Fitting a minibinder to a mixed polar and nonpolar surface on an amidase

A surface that mixes oily and polar side chains poses a chemical problem: a binder must cover the nonpolar atoms without stripping water from polar groups that it cannot pair. The site on this nicotinamidase-related amidase from Bacteroidota was such a surface, mostly helical, with leucine and methionine lying among glutamines and charged residues.

The target sequence: MSNSCIVVIDPQKDFISESGNYAGRHNGIRQMLDAKEKINGLVHSVNKNHVIIVTSDYKKDQFGTGLSICIPGTEGHETDIDVDPAYTFMTKTQHSCFSSAGFIHHLKRNDIKRLLLCGFLAEYCVMQTALDALRLGYEVVLIQDSIGTGDDVQHRKEQMLISLKEQGAAVQNSFA

The starting 79-residue minibinder: MEKSAREIAEALKEFFEERGIEIGVKLAENNIEHADDDPMYPLMLLVNTMVKKGYDPEEILDVLGDEEVADYIRRMLGL

The two are predicted to dock like this:
């Protein structure tokens, strides 16, 4: 994995805690809790230098949906997976990780060519990051059991996986 | 001035067929499949995908014929 990294997208309490703002507005987050457990297993099983944690810094009602989520200074902004100080930590303010100059610089500086993507939400941040990565010539691997969204919209995760696979992404499980 | 999700999806399919854009046709067919149960997300998936492939978002959004839906998509995708 010398030219690969695992990108964990938005592993924050507002998405993956029962007390977070996503669960308060949507009908169930069981699949996201299952994905969180897979993410914890994955990050423990690899070299810490190959793990990138990307968290979002969002503003109140940033997307005009009436849902405010991952606002800096709130409990919901905090990570909710097992983290290690040796991981690389990045922030973003838009859906795609490629909206972060620090993320782009890190990939180029370390000659990263393959991204293993996991995290939340499948249909937004994960999908948009994958699309940008493919357009920019990265190899993309979607770790499907470690990618999550709301229980009531699982068809969106299925659709994004199919679409990205047709566009050249690989799809696998965390312990394939 | 409201178009149905199915009418929008069929217009998109025709738009991409006329231009020989196979991925656009496949995405529009997915929109037709979900027109009755979750119309907004397949539409956003289509627009985002085509924009990331380098197509002009405004040309695609014009096919929708619904400025409120187009504005919503612009906001969600940061266009």
């Amino acid at each position: 994995m010398s030219n690969s990294c695992i990108v964990v997208i938005d592993p924050q309490k507002d998405f993956i805690s029962e007390s977070g703002n996503y669960a308060g507005r949507h009908n169930g987050i069981r699949q996201m809790l299952d994905a969180k457990e897979k993410i914890n297993g994955l990050v423990h099983s690899v070299n810490k230098n190959h793990v990138i944690i990307v968290t979002s810094d969002y503003k109140k009602d940033q997307f005009g949906t009436g849902l405010s989520i991952c606002i800096p200074g709130t409990e919901g902004h905090e990570t909710d997976i097992d983290v290690d100080p040796a991981y690389t930590f990045m922030t973003k303010t838009q859906h795609s990780c490629f909206s972060s100059a620090g993320f782009i610089h890190h990939l180029k500086r370390n000659d990263i060519k393959r991204l293993l993507l996991c995290g939340f939400l499948a249909e937004y941040c994960v999908m948009q990051t994958a699309l940008d990565a493919l357009r920019l010539g990265y190899e993309v691997v979607l770790i499907q059991d470690s990618i999550g969204t709301g229980d009531d919209v699982q068809h969106r995760k299925e659709q994004m996986l199919i679409s990205l696979k047709e566009q050249g992404a690989a799809v696998q499980n965390s312990f394939a | 001035m409201e178009k149905s999700a199915r009418e929008i999806a069929e217009a998109l399919k025709e738009f991409f067929e006329e231009r020989g854009i196979e991925i656009g046709v496949k995405l529009a067919e997915n929109n037709i499949e979900h027109a009755d149960d979750d119309p907004m997300y397949p539409l956003m998936l289509l627009v985002n995908t085509m924009v990331k492939k380098g197509y002009d978002p405004e040309e695609i959004l014009d096919v929708l014929g619904d400025e409120e839906v187009a504005d919503y998509i612009r906001r969600m995708l940061g266009l």

All structures and effects on binding described here came from calculation, and none from experiment. Each round edited the best binder so far, called the template, and was judged against it.

Round 1 introduced Y41W+T49I, both in binder helix 3. The starting design had no reliable placement on the target, so the old residues had no assignable contacts. The pair was predicted to boost binding and became the template. Binder Trp41 lay against target Glu123, Arg156, Gln159 and Met160, while binder Ile49 met target Leu131. The broad indole and the added hydrocarbon probably buried more surface, though their contributions could not be separated.

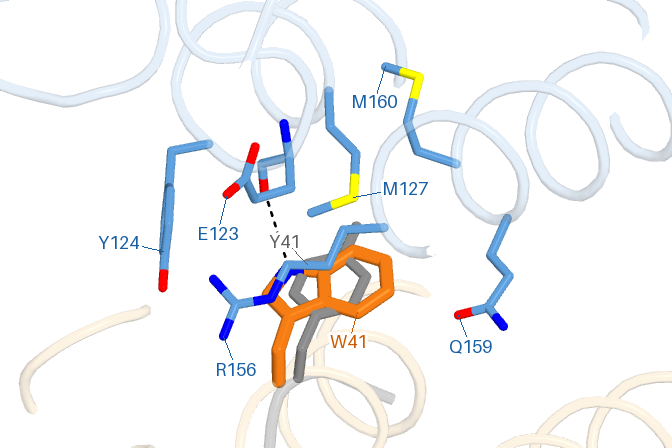
Y41W beside target Glu123, Tyr124, Met127, Arg156, Gln159 and Met160, with the old side chain gray, the new one orange and target residues blue. Here and below, any dashes link polar atoms that lie close in one sampled model; only those that persist from model to model count as bonds in the text.

Round 2 made K52Y in helix 3. The lysine had rested on target Leu131 and formed a salt bridge with Asp132, but sat near the like charge of Arg135. The modelled interface improved, and the edit was carried forward. The tyrosine contacted target Leu131, Leu134, Arg135 and Gln167. Elsewhere, binder Trp41 reached target Tyr124, binder Ile49 reached target Met127, and binder Asn48 hydrogen-bonded to target Gln128. A neutral ring that covered leucines and relieved repulsion apparently outweighed the lost salt bridge.

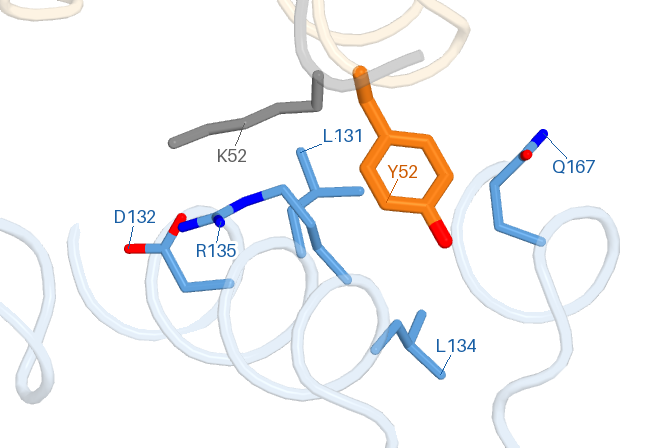
K52Y with target Leu131, Asp132, Leu134, Arg135 and Gln167.

Round 3 combined N30S+P42V+V51I. Asn30, in binder helix 2, had leaned on target Gln159, whereas Pro42 and Val51 in helix 3 had no persistent target partners. The variant underperformed greatly in silico and was discarded. The new serine only grazed target Gln159, and the isoleucine only grazed target Arg135. Although binder Asn31 gained a hydrogen bond to target Gln159, binder Trp41 lost its hydrogen bond to the target Glu123 backbone and its contact with Tyr124, suggesting a less snug fit.

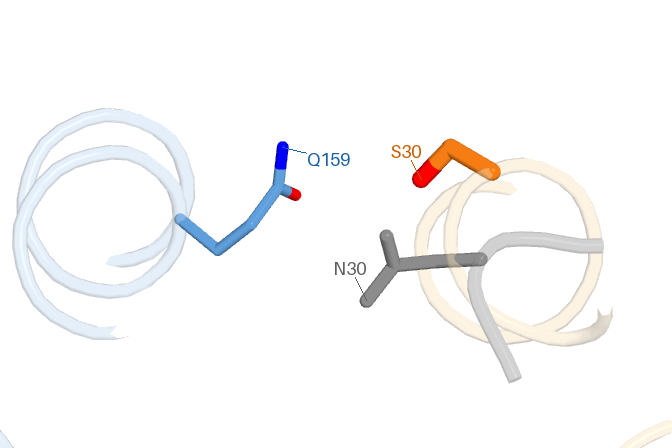
N30S next to target Gln159.

Round 4 applied N30S+P42V to the same template, again replacing the asparagine beside target Gln159 and the noncontacting proline. This pair was predicted to impair binding, though less severely, and was dropped. Neither new residue held a lasting target contact, and binder Trp41 lost its interactions with the target Glu123 backbone, Tyr124 and Met160. Removing the neighboring proline may have altered how the indole was presented, but that edit was never tested alone.

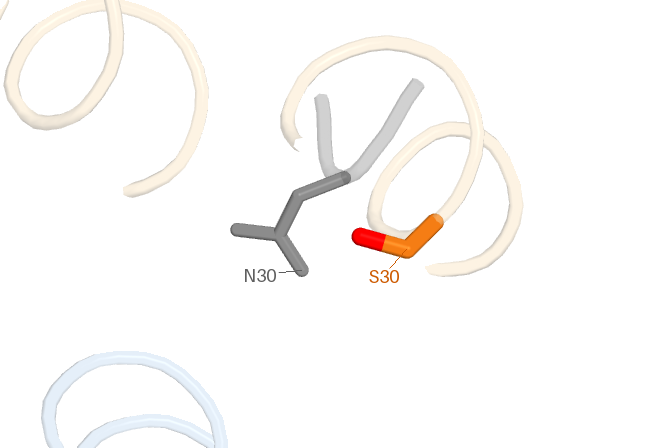
N30S, with the old binder laid onto the new pose and no target residue near enough to draw.

Round 5 tried N30S+A35Q+M40K. Of the old residues, Asn30 touched target Gln159, while Ala35 in a loop and Met40 in helix 3 made no consistent contact. The combination was predicted to be advantageous and became the template. The binder shifted, and its Ser30 now hydrogen-bonded to target Gln159. Binder Gln35 remained unengaged, and binder Lys40 brushed target Phe63. In helix 2, Ile23 met target Glu166 and Leu27 met target Gln159 and Ile162, while binder Asp38 let go of target His155 and binder Trp41 of the target Glu123 backbone. Closer engagement of helix 2 may explain the gain. Since N30S had also appeared in two poorer variants, the credit belonged to the combination.

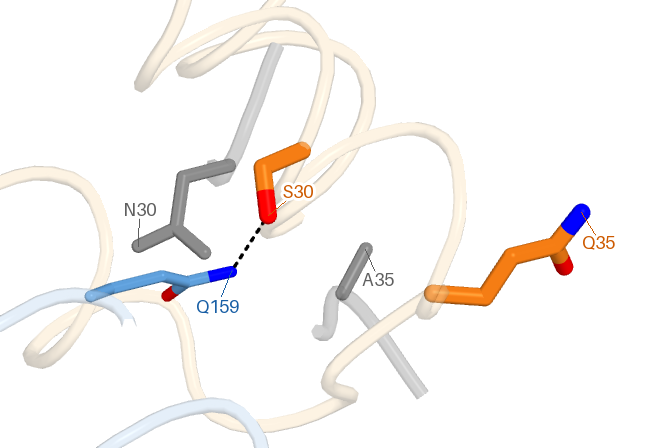
N30S and A35Q with target Gln159, the old binder laid onto the new pose.

Round 6 introduced I23P+L27M+N48D. The isoleucine had contacted target Glu166, and the leucine target Gln159, Ile162 and Ser163. The asparagine had rested on target Leu131 and hydrogen-bonded to Gln167. The modelled interface deteriorated sharply, so the template stayed. No dependable docking remained. Proline could have distorted helix 2, and aspartate would have placed a charge beside a leucine while removing a hydrogen-bond donor.

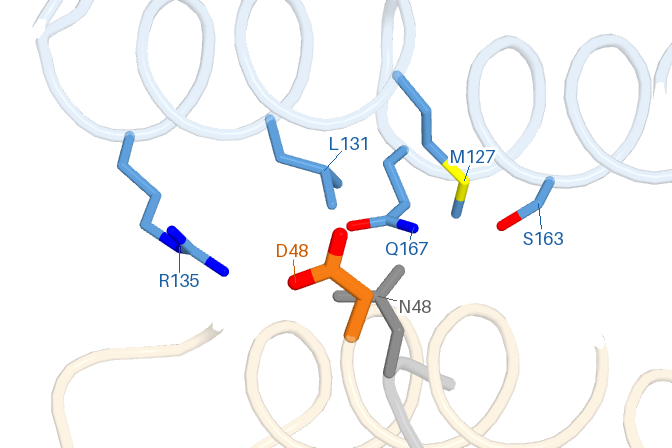
N48D with target Met127, Leu131, Arg135, Ser163 and Gln167, the variant laid onto the earlier pose.

Round 7 paired N31F+M44D. Asn31 in helix 2 had lightly touched target Gln159, and Met44 in helix 3 had skimmed target Gln128. The edits were predicted to diminish binding severely and were not kept. The binder could no longer be placed with confidence. Such faint original contacts explained little, though a bulky ring or a partly buried carboxylate might have been hard to accommodate.

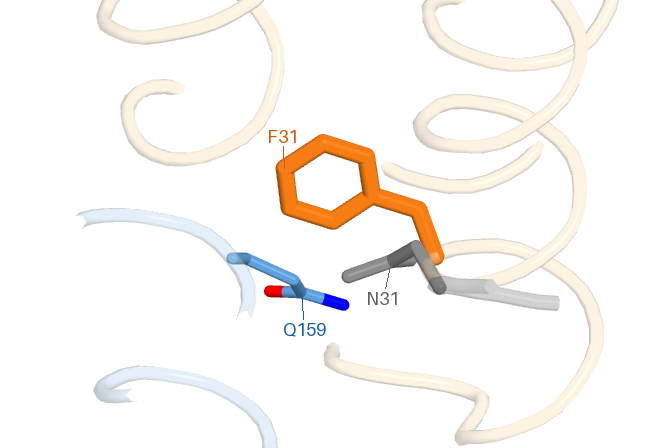
N31F near target Gln159.

Round 8 made S30K+N48A+I49L. The serine and asparagine had hydrogen-bonded to target Gln159 and Gln167, respectively, and the isoleucine now only bordered target Ser163 and Gln167. In silico, the variant fell far below the template and was set aside. Its position on the target was uncertain. Alanine could not preserve the asparagine's hydrogen bond, and lysine was probably too long to substitute for serine.

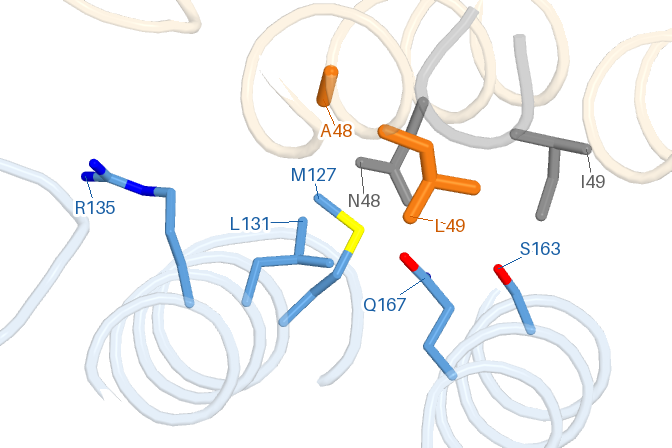
N48A and I49L with target Met127, Leu131, Arg135, Ser163 and Gln167.

Round 9 tested K26R+K40L. The lysines, in helices 2 and 3, had made glancing contact with target Ile162 and Phe63, respectively. The pair was predicted to be highly damaging and was rejected. No well-defined complex emerged, and the slight contacts of the lysines did not account for so large an effect.

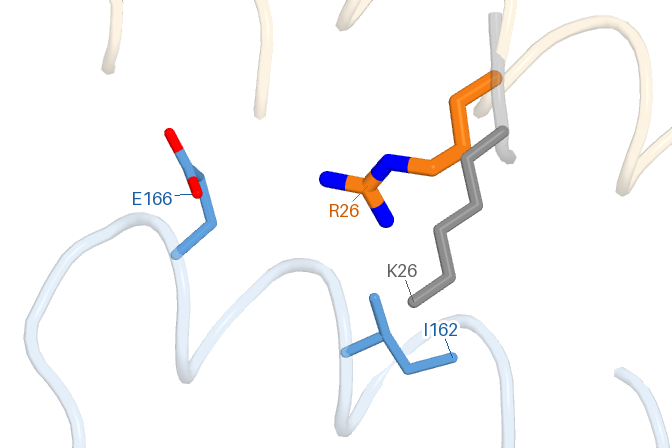
K26R with target Ile162 and Glu166, the variant laid onto the earlier pose.

Round 10 introduced I23N+L45N+I49N. Binder Ile23 had lain against target Glu166 and binder Leu45 against target Gln159, with binder Ile49 at the fringe of target Ser163 and Gln167. Predicted binding diminished greatly, and the template was retained. In a shifted pose, the new Asn49 hydrogen-bonded to target Ser163 and Gln167, but Asn23 had no regular partner and Asn45 scarcely reached target Met127. Binder Leu27 also lost target Gln159, Ile162 and Ser163. The added hydrogen bonds apparently could not repay the lost nonpolar packing.

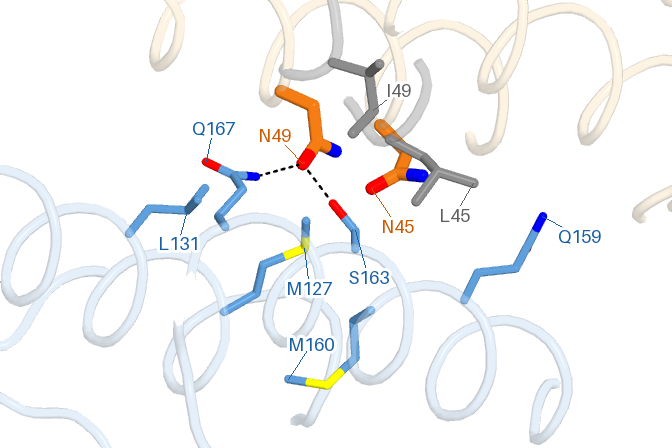
I49N and L45N with target Met127, Leu131, Gln159, Met160, Ser163 and Gln167.

Round 11 made V51I alone, at a helix 3 position with no sustained target contact. The edit was predicted to impair binding heavily and was discarded. The isoleucine likewise stayed clear of the target. Binder Met44 gained contact with target Tyr124, but binder Asn48 lost its hydrogen bond to target Gln167. The extra carbon may have disturbed the seating of helix 3, which could also explain why round 3 fared worse than round 4.

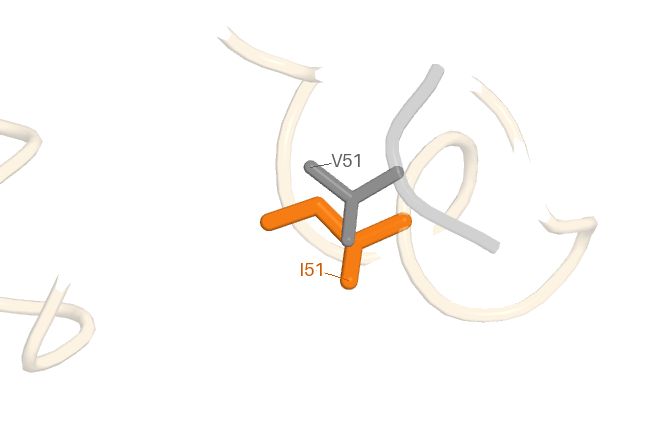
V51I, with the old binder laid onto the new pose and no target residue within drawing range.

Round 12 tested W41N. In the template, the indole lay against target Glu123, Met127 and Arg156 and hydrogen-bonded to Gln159. The modelled interface deteriorated drastically, and tryptophan was kept. The variant found no convincing placement. Asparagine can donate a hydrogen bond, but presumably lacked the reach and surface area of the ring.

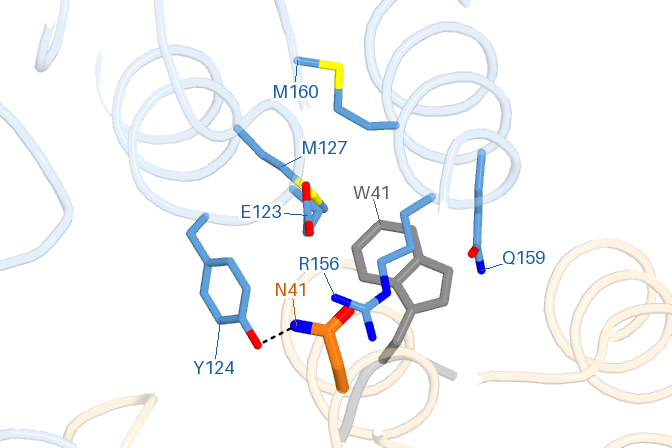
W41N with target Glu123, Tyr124, Met127, Arg156, Gln159 and Met160.

Round 13 combined L27Y+I49V. The leucine had nestled among target Gln159, Ile162 and Ser163, and the isoleucine had grazed target Ser163 and Gln167. This variant underperformed by a wide margin in silico and was dropped. Its docking was unresolved. Tyrosine may have crowded a space suited to leucine, although the smaller valine could also have contributed.

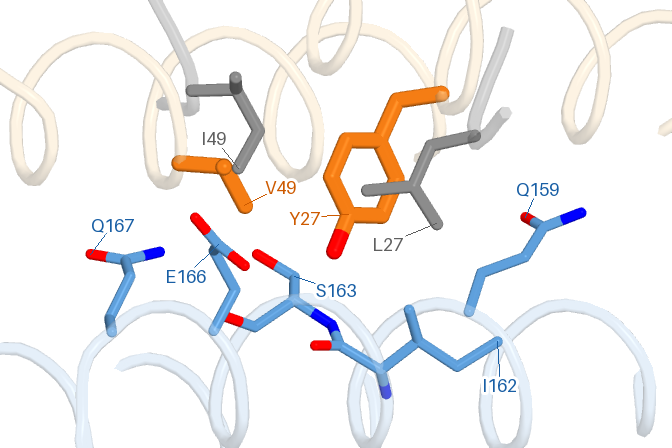
L27Y and I49V with target Gln159, Ile162, Ser163, Glu166 and Gln167, the variant laid onto the earlier pose.

Round 14 made W41T, replacing the indole that spanned target Glu123, Met127, Arg156 and Gln159. A steep loss of binding was predicted, leaving the template unchanged. No trustworthy complex was obtained. Like asparagine, threonine was probably too small to fill the space, and these single edits together marked the tryptophan as a likely anchor.

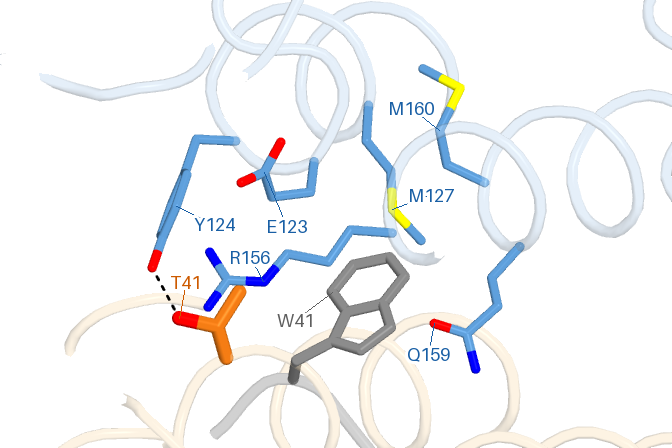
W41T with target Glu123, Tyr124, Met127, Arg156, Gln159 and Met160.

Round 15 introduced L45F+L77R. Binder Leu45 had pressed against target Gln159, and Leu77 in helix 5 had brushed target Leu131 and Arg135. The pair was predicted to be very damaging and was not adopted. The model gave no firm binding arrangement. Phenylalanine might have overfilled its space, or the new arginine might have been repelled by target Arg135.

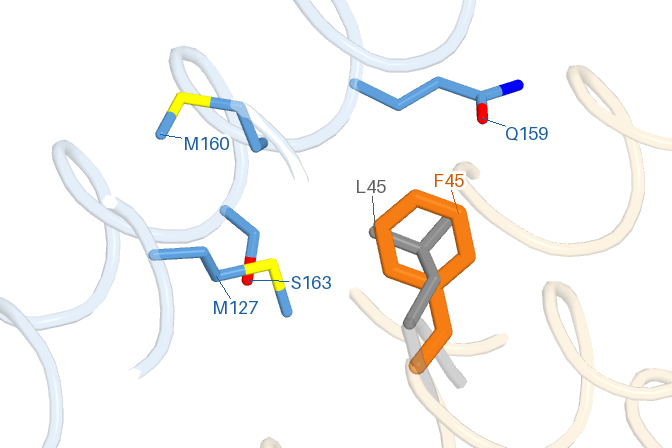
L45F with target Met127, Gln159, Met160 and Ser163.

Round 16 tried D38Y+I49Q+M76R. The loop aspartate had skirted target Tyr124 and Arg156, and the isoleucine target Ser163 and Gln167, while Met76 in helix 5 had rested on target His95 and Gln128. The edits were predicted to diminish binding greatly and were rejected. The variant could not be reliably positioned. Losing a negative charge near target Arg156, or exchanging nonpolar side chains for polar ones, could each have contributed.

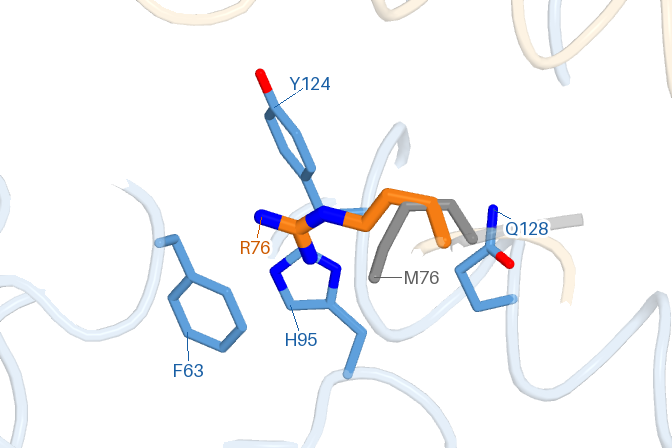
M76R with target Phe63, His95, Tyr124 and Gln128, the variant laid onto the earlier pose.

The best design was therefore the round 5 template, carrying N30S+A35Q+M40K+Y41W+T49I+K52Y. It far outperformed the start in silico and had a confidently predicted interface.

Its sequence: MEKSAREIAEALKEFFEERGIEIGVKLAESNIEHQDDDPKWPLMLLVNIMVYKGYDPEEILDVLGDEEVADYIRRMLGL

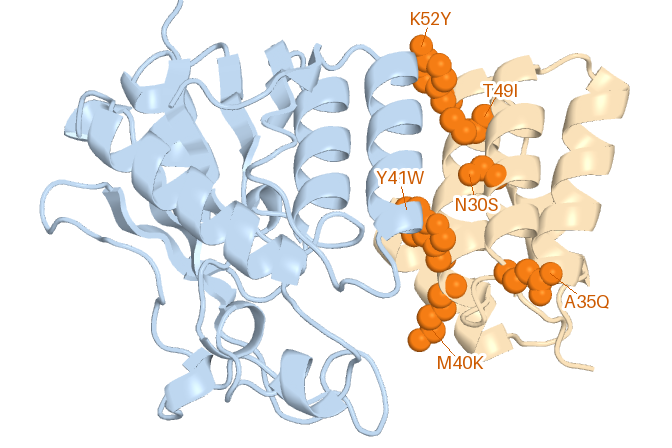
The whole final complex, with the target pale blue, the binder pale orange and side chains that differ from the start as orange spheres.

For this target, the predictions favored a large aromatic at binder position 41, where tryptophan covered target Glu123, Met127 and Arg156 and hydrogen-bonded to Gln159. They preferred tyrosine to lysine at position 52, which in the final pose lay against target Glu166 and Gln167 and hydrogen-bonded to the Glu166 backbone. Medium-sized nonpolar residues appeared to suit positions 23, 27, 45 and 49, along the target helix from Gln159 to Gln167, and position 76, beside target His95 and Gln128, though this evidence came from combined edits.

Compact polar groups completed the modelled interface, with binder Ser30 bonding to target Gln159 and binder Asn48 to target Gln167. Binder His34 and Asp36 met target His155, and salt bridges joined binder Asp36 to target Arg156 and binder Lys53 to target Glu166, although none of these three binder residues was varied. The predictions argued most directly against small polar residues at position 41 and isoleucine in place of valine at 51. More tentatively, they disfavored replacing Pro42, putting proline into helix 2, and exchanging the aliphatic contact residues for polar groups or bulky rings.